# Nanobody swaps against a U-box protein

The starting design is a 125-residue nanobody modelled against a U-box domain-containing protein from Adineta steineri, touching it with all three CDR loops and part of the framework.

Target sequence: MENFKSLTCPITLARFIEPVIGSDCHTYERSAIVEWLQKHQTSPMTCQLMSIDSLRPNLAIKNLIDEISEITKTHQNSIPTDITPQIISDRPPPIPPRQSSKSINLDFR

Starting nanobody: QVQLQESGGGLVQPGGSLRLSCAASGFTLSDSLISWVRQAPGEGREWVSYISATVDTPYYADSVKGRFTIARDNVKNTLYLLMDSLKSDDTAVYYCARGEPISSRSRGGGPSHVWGQGTQVTVSS

A model of the two together, with the target as the first chain:
Amino acid sequence: MENFKSLTCPITLARFIEPVIGSDCHTYERSAIVEWLQKHQTSPMTCQLMSIDSLRPNLAIKNLIDEISEITKTHQNSIPTDITPQIISDRPPPIPPRQSSKSINLDFR
Amino acid sequence: QVQLQESGGGLVQPGGSLRLSCAASGFTLSDSLISWVRQAPGEGREWVSYISATVDTPYYADSVKGRFTIARDNVKNTLYLLMDSLKSDDTAVYYCARGEPISSRSRGGGPSHVWGQGTQVTVSS
């Protein structure tokens, strides 16, 4: 129910956070379709040429997603879920590499 | 040719930790967006996390934010999901999935994904 396909990016399989519509009339997650078009230059859905400049915010989907998140969060309001610091384990998590990407942090002891 | 293989699942108590691995073959991880997805028994698939291909920006579902960490090892061509503070609701088969460009002419088609076989995570006292 929370995972309706119309609310899910066809590339990431994730629920939309920042939905954009392409010239192919399909909606994608902005970060994912930008990366896709940098490599493939075609619509993931139609294989026709598509440019990053044609992407537009899909505010209708964005508003719907935000509204559903408020309803879902109210039903789960008894447990705080976003107070956790990013470094909460007794070991540091792997540090994501910057743009000059290296292997993950080797601290897996 | 393009394959994904998950490992590292197991039985763990609530509050415990696990590290899942997704070994990629036939392509370079830095060239693709890979998602972690899980499926609990009798449930639909639930997205967990993905990491962007070029800038290593991680994204998480609200249900795991702050507890799970995604990381990429380009030397081993392996994607990891570090899971901390595990709860019974985290019990599922965990898959990694890679989107592929389609050349299909089928109607209603969309991007296909390469899926691994999955690795079982069970959180039970």
């Amino acid at each position: 129910m929370e995972n309706f396909k119309s609310l899910t990016c066809p590339i990431t399989l994730a629920r939309f956070i920042e939905p954009v519509i392409g010239s192919d009339c399909h909606t994608y997650e902005r970060s994912a379709i930008v990366e896709w078009l940098q490599k493939h230059q075609t619509s993931p859905m139609t294989c026709q040429l598509m440019s990053i400049d044609s992407l537009r915010p899909n505010l209708a989907i964005k508003n719907l997603i935000d509204e559903i998140s408020e309803i879902t969060k109210t039903h789960q309001n008894s447990i705080p879920t976003d107070i956790t610091p990013q470094i909460i384990s007794d070991r540091p998590p792997p540090i994501p590499p910057r743009q000059s990407s290296k292997s993950i942090n080797l601290d897996f002891r | 040719q393009v394959q994904l293989q998950e490992s590292g699942g197991g039985l763990v108590q609530p509050g415990g930790s696990l590290r899942l691995s997704c070994a990629a073959s036939g392509f370079t991880l830095s060239d693709s967006l890979i998602s972690w997805v899980r499926q609990a028994p009798g449930e639909g698939r639930e997205w967990v996390s993905y990491i962007s291909a070029t800038v290593d920006t991680p994204y998480y579902a609200d249900s795991v934010k702050g507890r799970f960490t995604i990381a990429r090892d380009n030397v081993k061509n392996t994607l990891y999901l570090l899971m901390d503070s595990l709860k019974s609701d985290d019990t599922a088969v965990y898959y990694c999935a890679r989107g592929e460009p389609i050349s299909s002419r089928s109607r209603g088609g969309g991007p296909s994904h390469v899926w691994g076989q999955g690795t079982q995570v069970t959180v039970s006292s």

Numbering is sequential along each chain, not by an antibody scheme. The nanobody's CDR1 meets target Thr12, Ala32 and Lys39, while CDR2 hydrogen-bonds to Ser31 and Glu35 on a target helix. The framework covers target Leu13, and CDR3 lies across a largely nonpolar target patch including Pro10, Trp36, Pro44 and Met45.

Each mutant is made from, and compared with, the incumbent, the best design so far. All structures and binding effects are computed estimates that await experimental testing.

## P111D

Is it true that P111D is predicted to bind more poorly than the incumbent?

Yes. Pro111 in CDR3 rests against target Pro10 and Met45, and the mutant has no reliable pose. Aspartate's charge probably suits these nonpolar neighbours badly.

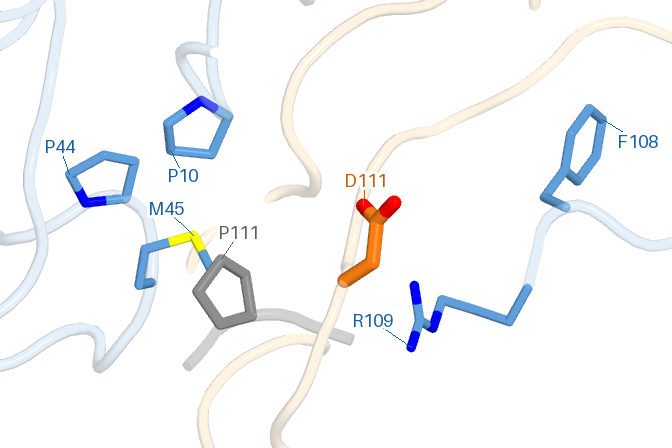
P111D near target Pro10, Pro44 and Met45, with the old side chain gray, the new one orange and target residues blue. In every panel, a dashed line is a polar contact in that particular model; the text follows the consensus of the predictions, so the two can differ.

## S32D and H113I

Do S32D and H113I make the association less stable?

Yes, predicted stability falls. Binder Ser32 only grazes target Lys39, but His113 in CDR3 hydrogen-bonds to the target's Ile11 backbone and leans on Leu13. Isoleucine's side chain cannot make that bond, though the new pose is uncertain and either swap could be responsible.

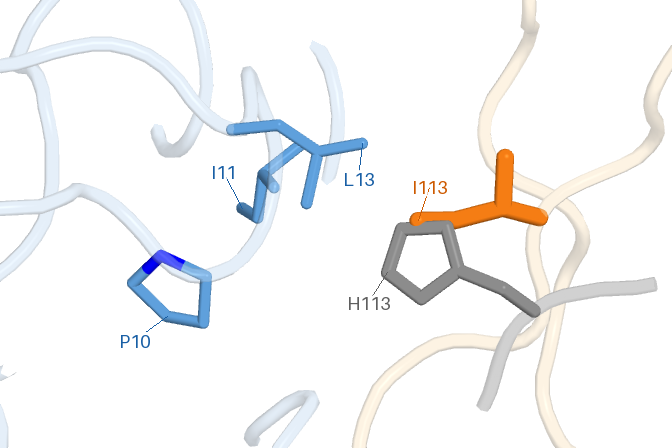
H113I beside target Pro10, Ile11 and Leu13.

## S35R

Does S35R strengthen or weaken the complex?

It is predicted to weaken it. Ser35 in CDR1 hydrogen-bonds to the backbone of target Thr12. Arginine is probably too long for that space, and no dependable pose emerges.

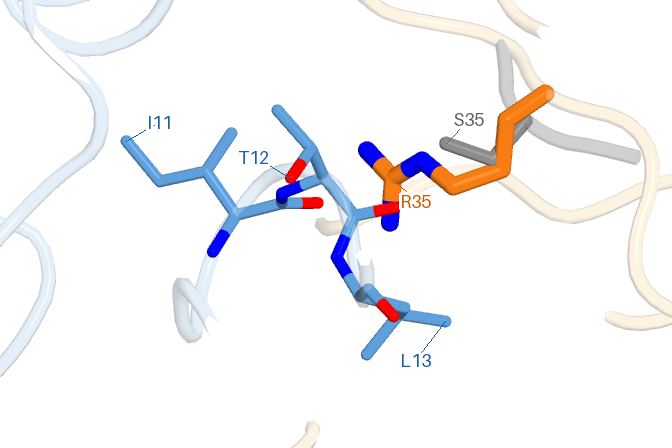
S35R laid onto the earlier pose, near target Ile11, Thr12 and Leu13.

## S32W and L33R

If built, would the mutant with S32W and L33R beat the incumbent?

Probably not; it is predicted to fall short. In CDR1, Ser32 makes little contact, while Leu33 sits against target Thr12 and Ala32. Added bulk or buried charge might disturb this fit, but the new contacts are unresolved.

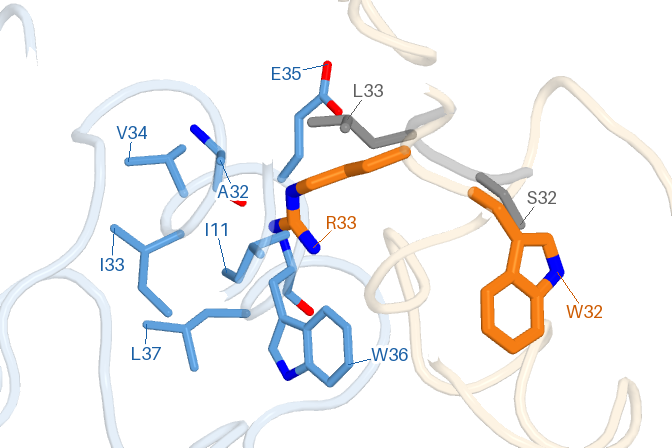
S32W and L33R laid onto the earlier pose, near target Ala32, Glu35 and Trp36.

## P101M and H113F

Would you expect P101M with H113F to loosen the nanobody's hold?

Yes, the modelled hold loosens, with no clear pose. Binder Pro101 lies against target Trp36 and His40, and methionine lacks its rigid ring. Phenylalanine cannot reproduce binder His113's hydrogen bond, so either loss may matter.

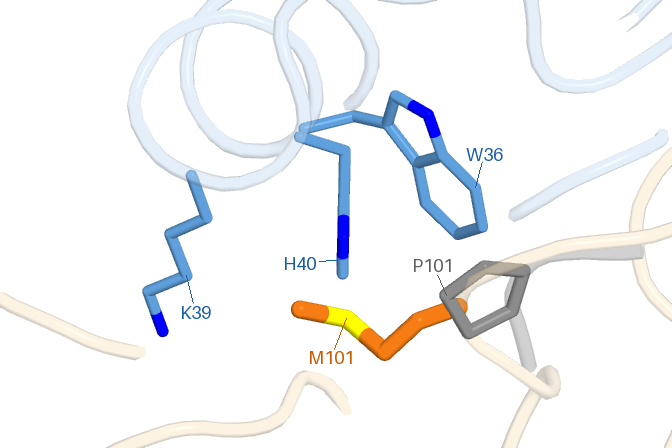
P101M laid onto the earlier pose, near target Trp36, Lys39 and His40.

## G99W

Should we believe a colleague who expects G99W to bind more poorly?

No, predicted binding is comparable. Gly99 in CDR3 just brushes target Trp36, whereas tryptophan reaches target Ile11 and Pro44. The nanobody shifts and its Pro101 leaves target His40, perhaps cancelling the gain.

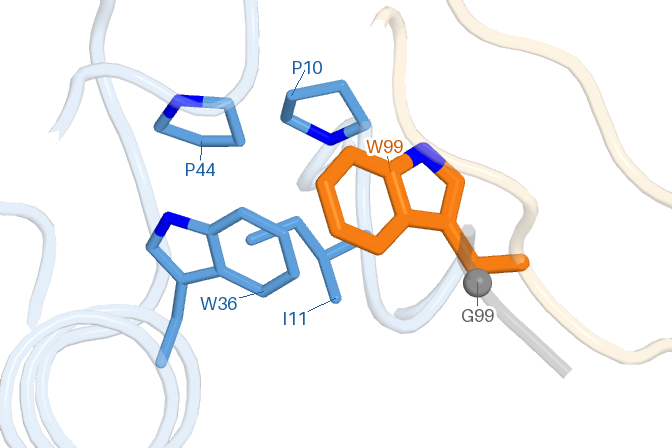
G99W among target Pro10, Ile11, Trp36 and Pro44.

## E100V and P101L

Do E100V and P101L destabilize the association?

No, computed stability is about the same. Binder position 100 stays marginal, while Leu101 keeps target Trp36 and trades His40 for Pro44. The altered pose sheds contacts with target Ala32 and Cys47, along with binder Ser52's bond to target Glu35.

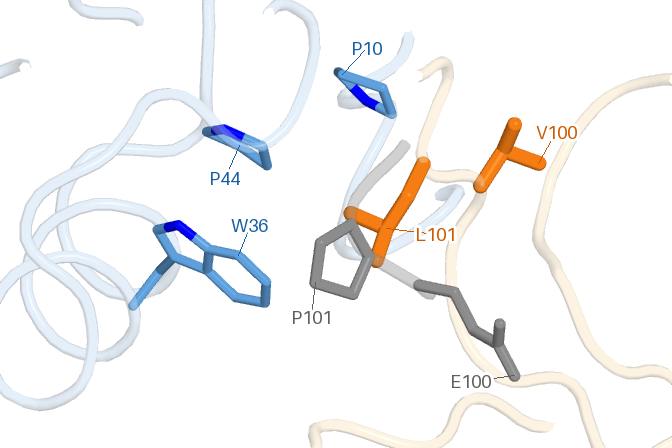
E100V and P101L near target Pro10, Trp36 and Pro44, with the old binder laid onto the new pose.

## T54Q and D56L

Do T54Q and D56L strengthen or weaken the complex?

Neither, by prediction. In CDR2, Gln54 keeps the backbone bond to target Glu35, replaces threonine's side-chain bond with packing, and hydrogen-bonds to target Gln38. Binder Leu56 meets target Ile104, where aspartate had no steady partner. The pose moves and binder Ser52 loses its hydrogen bond, possibly offsetting these additions.

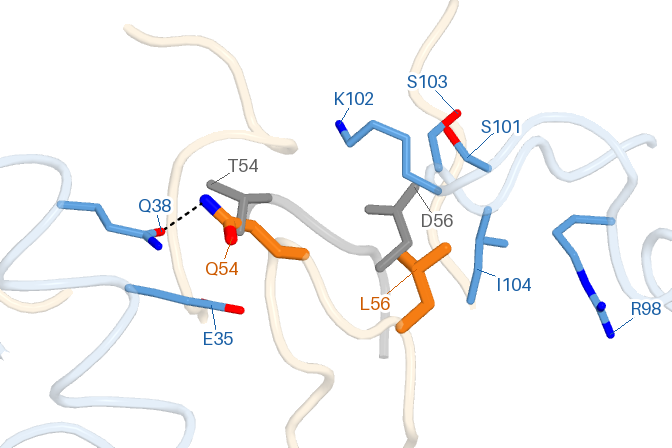
T54Q and D56L near target Glu35, Gln38 and Ile104.

## A97D

Would A97D outbind the incumbent?

Probably not; it is expected to do worse. Ala97, at the base of CDR3, lightly touches target Leu13. The mutant cannot be placed reliably, but burying a charge beside leucine is plausibly costly.

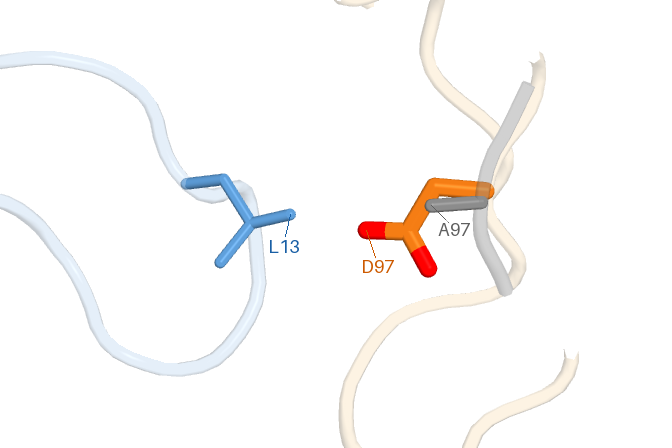
A97D laid onto the earlier pose, beside target Leu13.

## E100R

Would you expect E100R to loosen the hold?

Yes, it loosens in the prediction. Binder Glu100 merely skims target Trp36 and the new pose is doubtful, so contacts explain little. Since valine is tolerated here alongside P101L, arginine's length or positive charge may be the trouble.

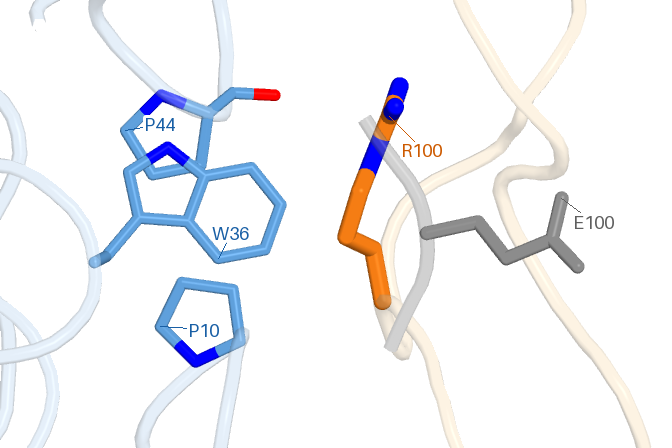
E100R laid onto the earlier pose, near target Pro10, Trp36 and Pro44.

## I102W

Is it true that I102W lowers predicted binding?

No, it is comparable. Ile102 in CDR3 nestles against target Pro44, Met45 and Cys47, while tryptophan finds no lasting contact in the shifted pose. That packing therefore seems dispensable.

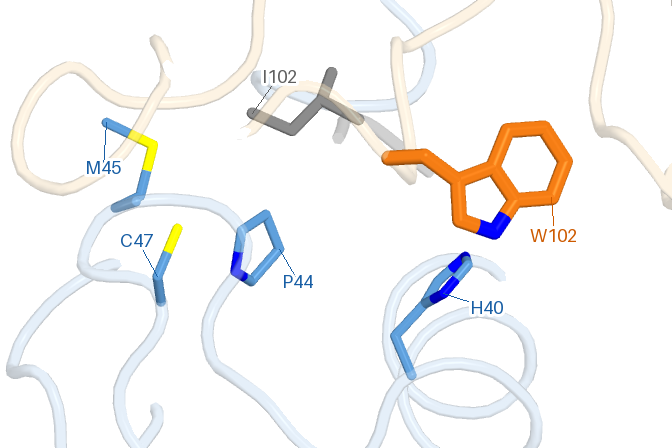
I102W with target His40, Pro44, Met45 and Cys47.

## D56S and P101E

Do D56S and P101E make the association less stable?

Yes, computed stability drops, and the pose is unsettled. Binder Asp56 has no regular partner, whereas Pro101 rests on target Trp36 and His40. Glutamate may suit that aromatic surface poorly, though it is not tested alone.

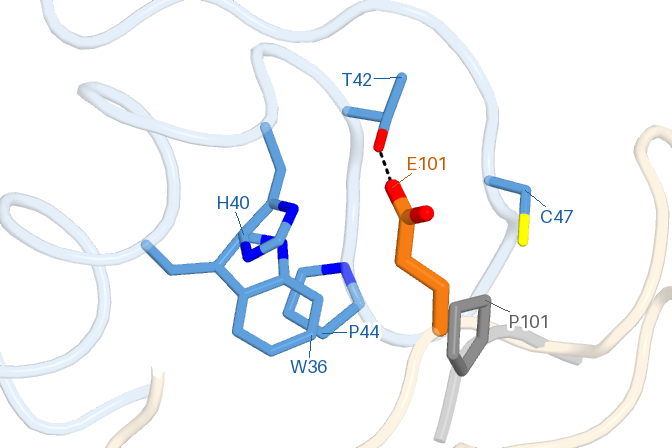
P101E near target Trp36, His40 and Pro44.

## D56S and G109D

Do D56S and G109D strengthen or weaken the complex?

They are predicted to do neither. Binder position 56 stays unengaged, and position 109 still only grazes target Met45. The nanobody shifts, again losing its Ser52 hydrogen bond without evident cost.

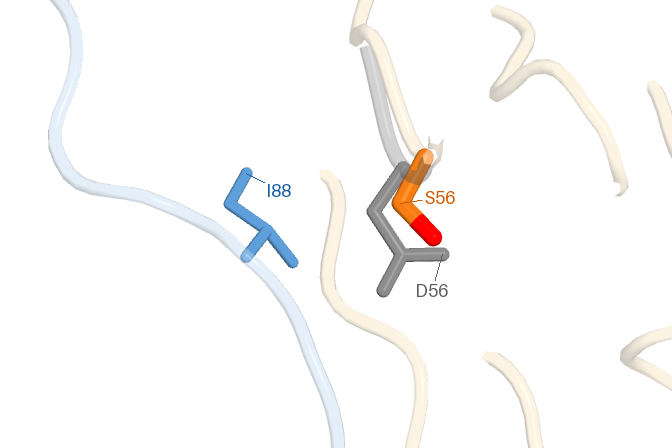
D56S with target Ile88, the old binder laid onto the new pose.

## I102R and P111L

If built, would the mutant with I102R and P111L beat the incumbent?

Most likely, yes: predicted binding improves, and it replaces the starting design as incumbent. As the pose adjusts, binder Arg102 gives up isoleucine's packing and just brushes target Cys47. Binder Leu111 keeps target Pro10 and exchanges Met45 for Ile11, Trp36 and Pro44. Better filling of this nonpolar patch is a plausible cause, but neither swap is isolated.

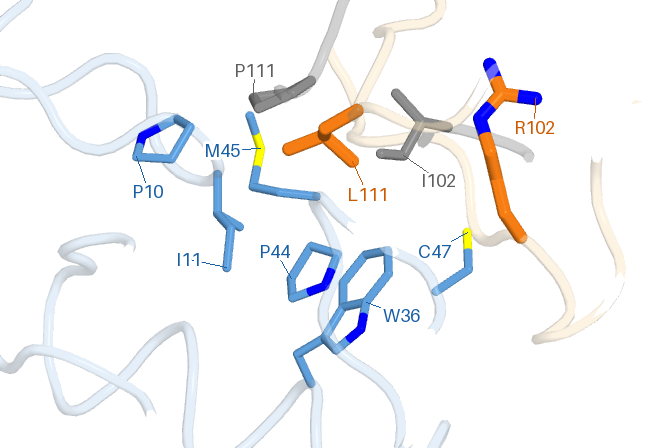
I102R and P111L with target Pro10, Ile11, Trp36, Pro44, Met45 and Cys47.

## G109I

Would you expect G109I to loosen the hold?

No, the modelled hold is essentially unchanged, and the incumbent stays. Binder Gly109 scarcely reaches target Met45, and after a shift in pose isoleucine has nothing steady to pack against.

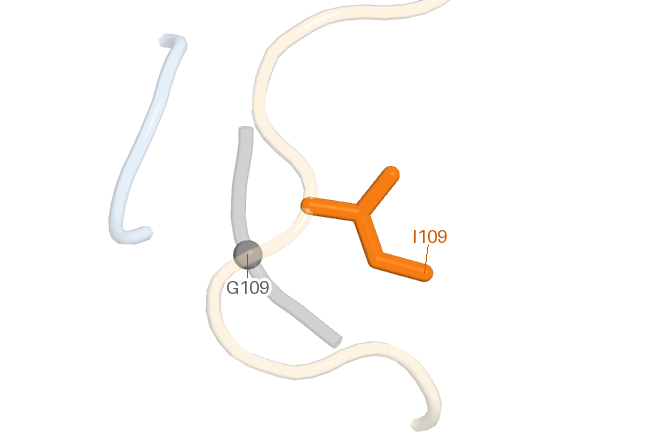
G109I with the old binder laid onto the new pose and no target residue close enough to draw.

## S52G

Should we believe a colleague who expects S52G to bind more poorly?

No, it is predicted to bind more strongly and becomes the incumbent. Ser52 in CDR2 hydrogen-bonds to target Glu35, which glycine hardly touches. Losing a bond does not explain a gain, but the pose shifts, and glycine may let the neighbouring backbone settle better around the glutamate.

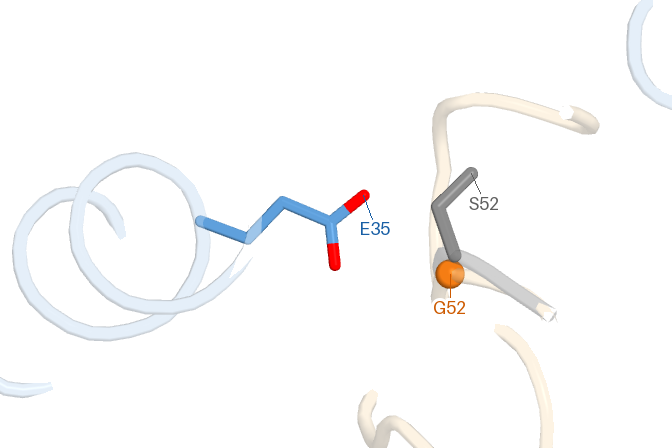
S52G beside target Glu35, with the old binder laid onto the new pose.

## L33V and H113F

Do L33V and H113F destabilize the association?

Yes, predicted stability falls sharply, leaving no trustworthy pose. Valine has less reach than binder Leu33, which meets target Thr12 and Ala32. Binder His113 now hydrogen-bonds to the target's Pro10 backbone while covering Leu13, and phenylalanine cannot supply that bond. Either swap, or both, could account for the drop.

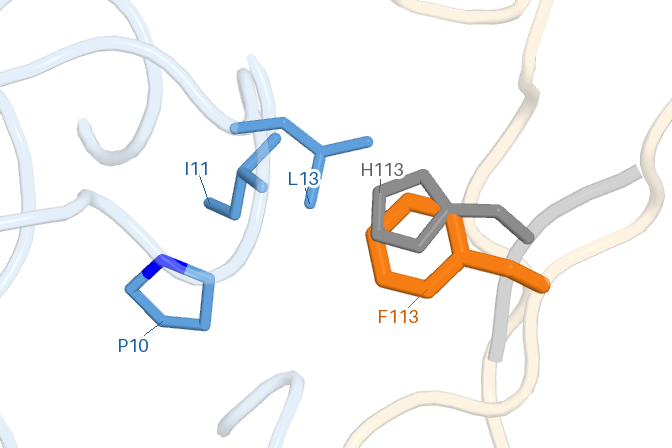
H113F beside target Pro10, Ile11 and Leu13.

## S35T and G99P

Do S35T and G99P strengthen or weaken the complex?

They strengthen the modelled complex, and both are kept. Binder Thr35 retains serine's bond to the target's Thr12 backbone and adds packing on that residue. In the shifted pose, binder Pro99 presses on target Ile11 and Trp36, where glycine made only glancing contact. Both may fill small gaps, though their shares are unknown.

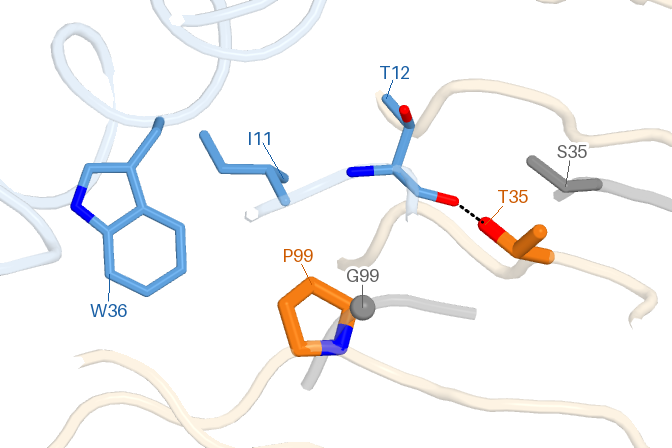
S35T and G99P beside target Ile11, Thr12 and Trp36.

## The resulting design

The best design carries S35T, S52G, G99P, I102R and P111L. It is predicted to bind far better than the start, with moderate confidence in its modelled interface.

Final nanobody: QVQLQESGGGLVQPGGSLRLSCAASGFTLSDSLITWVRQAPGEGREWVSYIGATVDTPYYADSVKGRFTIARDNVKNTLYLLMDSLKSDDTAVYYCARPEPRSSRSRGGGLSHVWGQGTQVTVSS

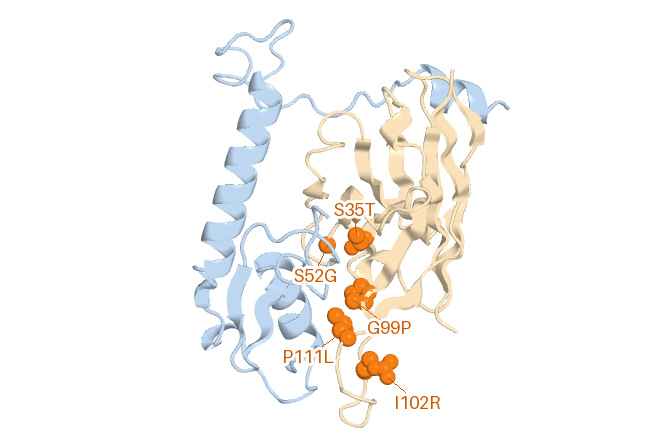
The whole final complex, with the target pale blue, the binder pale orange and side chains that differ from the start as orange spheres.

## What does this target want from a binder?

The predictions favor nonpolar CDR3 side chains against target Ile11, Trp36 and Pro44, here binder Pro99, Pro101 and Leu111. Binder Trp47, Tyr50 and Trp115 add aromatic cover over target Thr12 to Ala14, though no mutant tests them.

They also favor hydrogen bonds to that target loop's backbone, from a small hydroxyl side chain at binder position 35 and histidine at 113. At binder position 52, glycine is preferred, with the backbone of residues 53 to 55 holding target Glu35.

On the binder, the predictions discourage aspartate at 97 or 111, arginine at 35 or 100, and probably glutamate at 101. Every mutant replacing Leu33 or His113 fares worse, although each carries a second swap. Positions 56, 102 and 109 appear more forgiving, so added charge seems better placed at the interface's edge than against its nonpolar centre.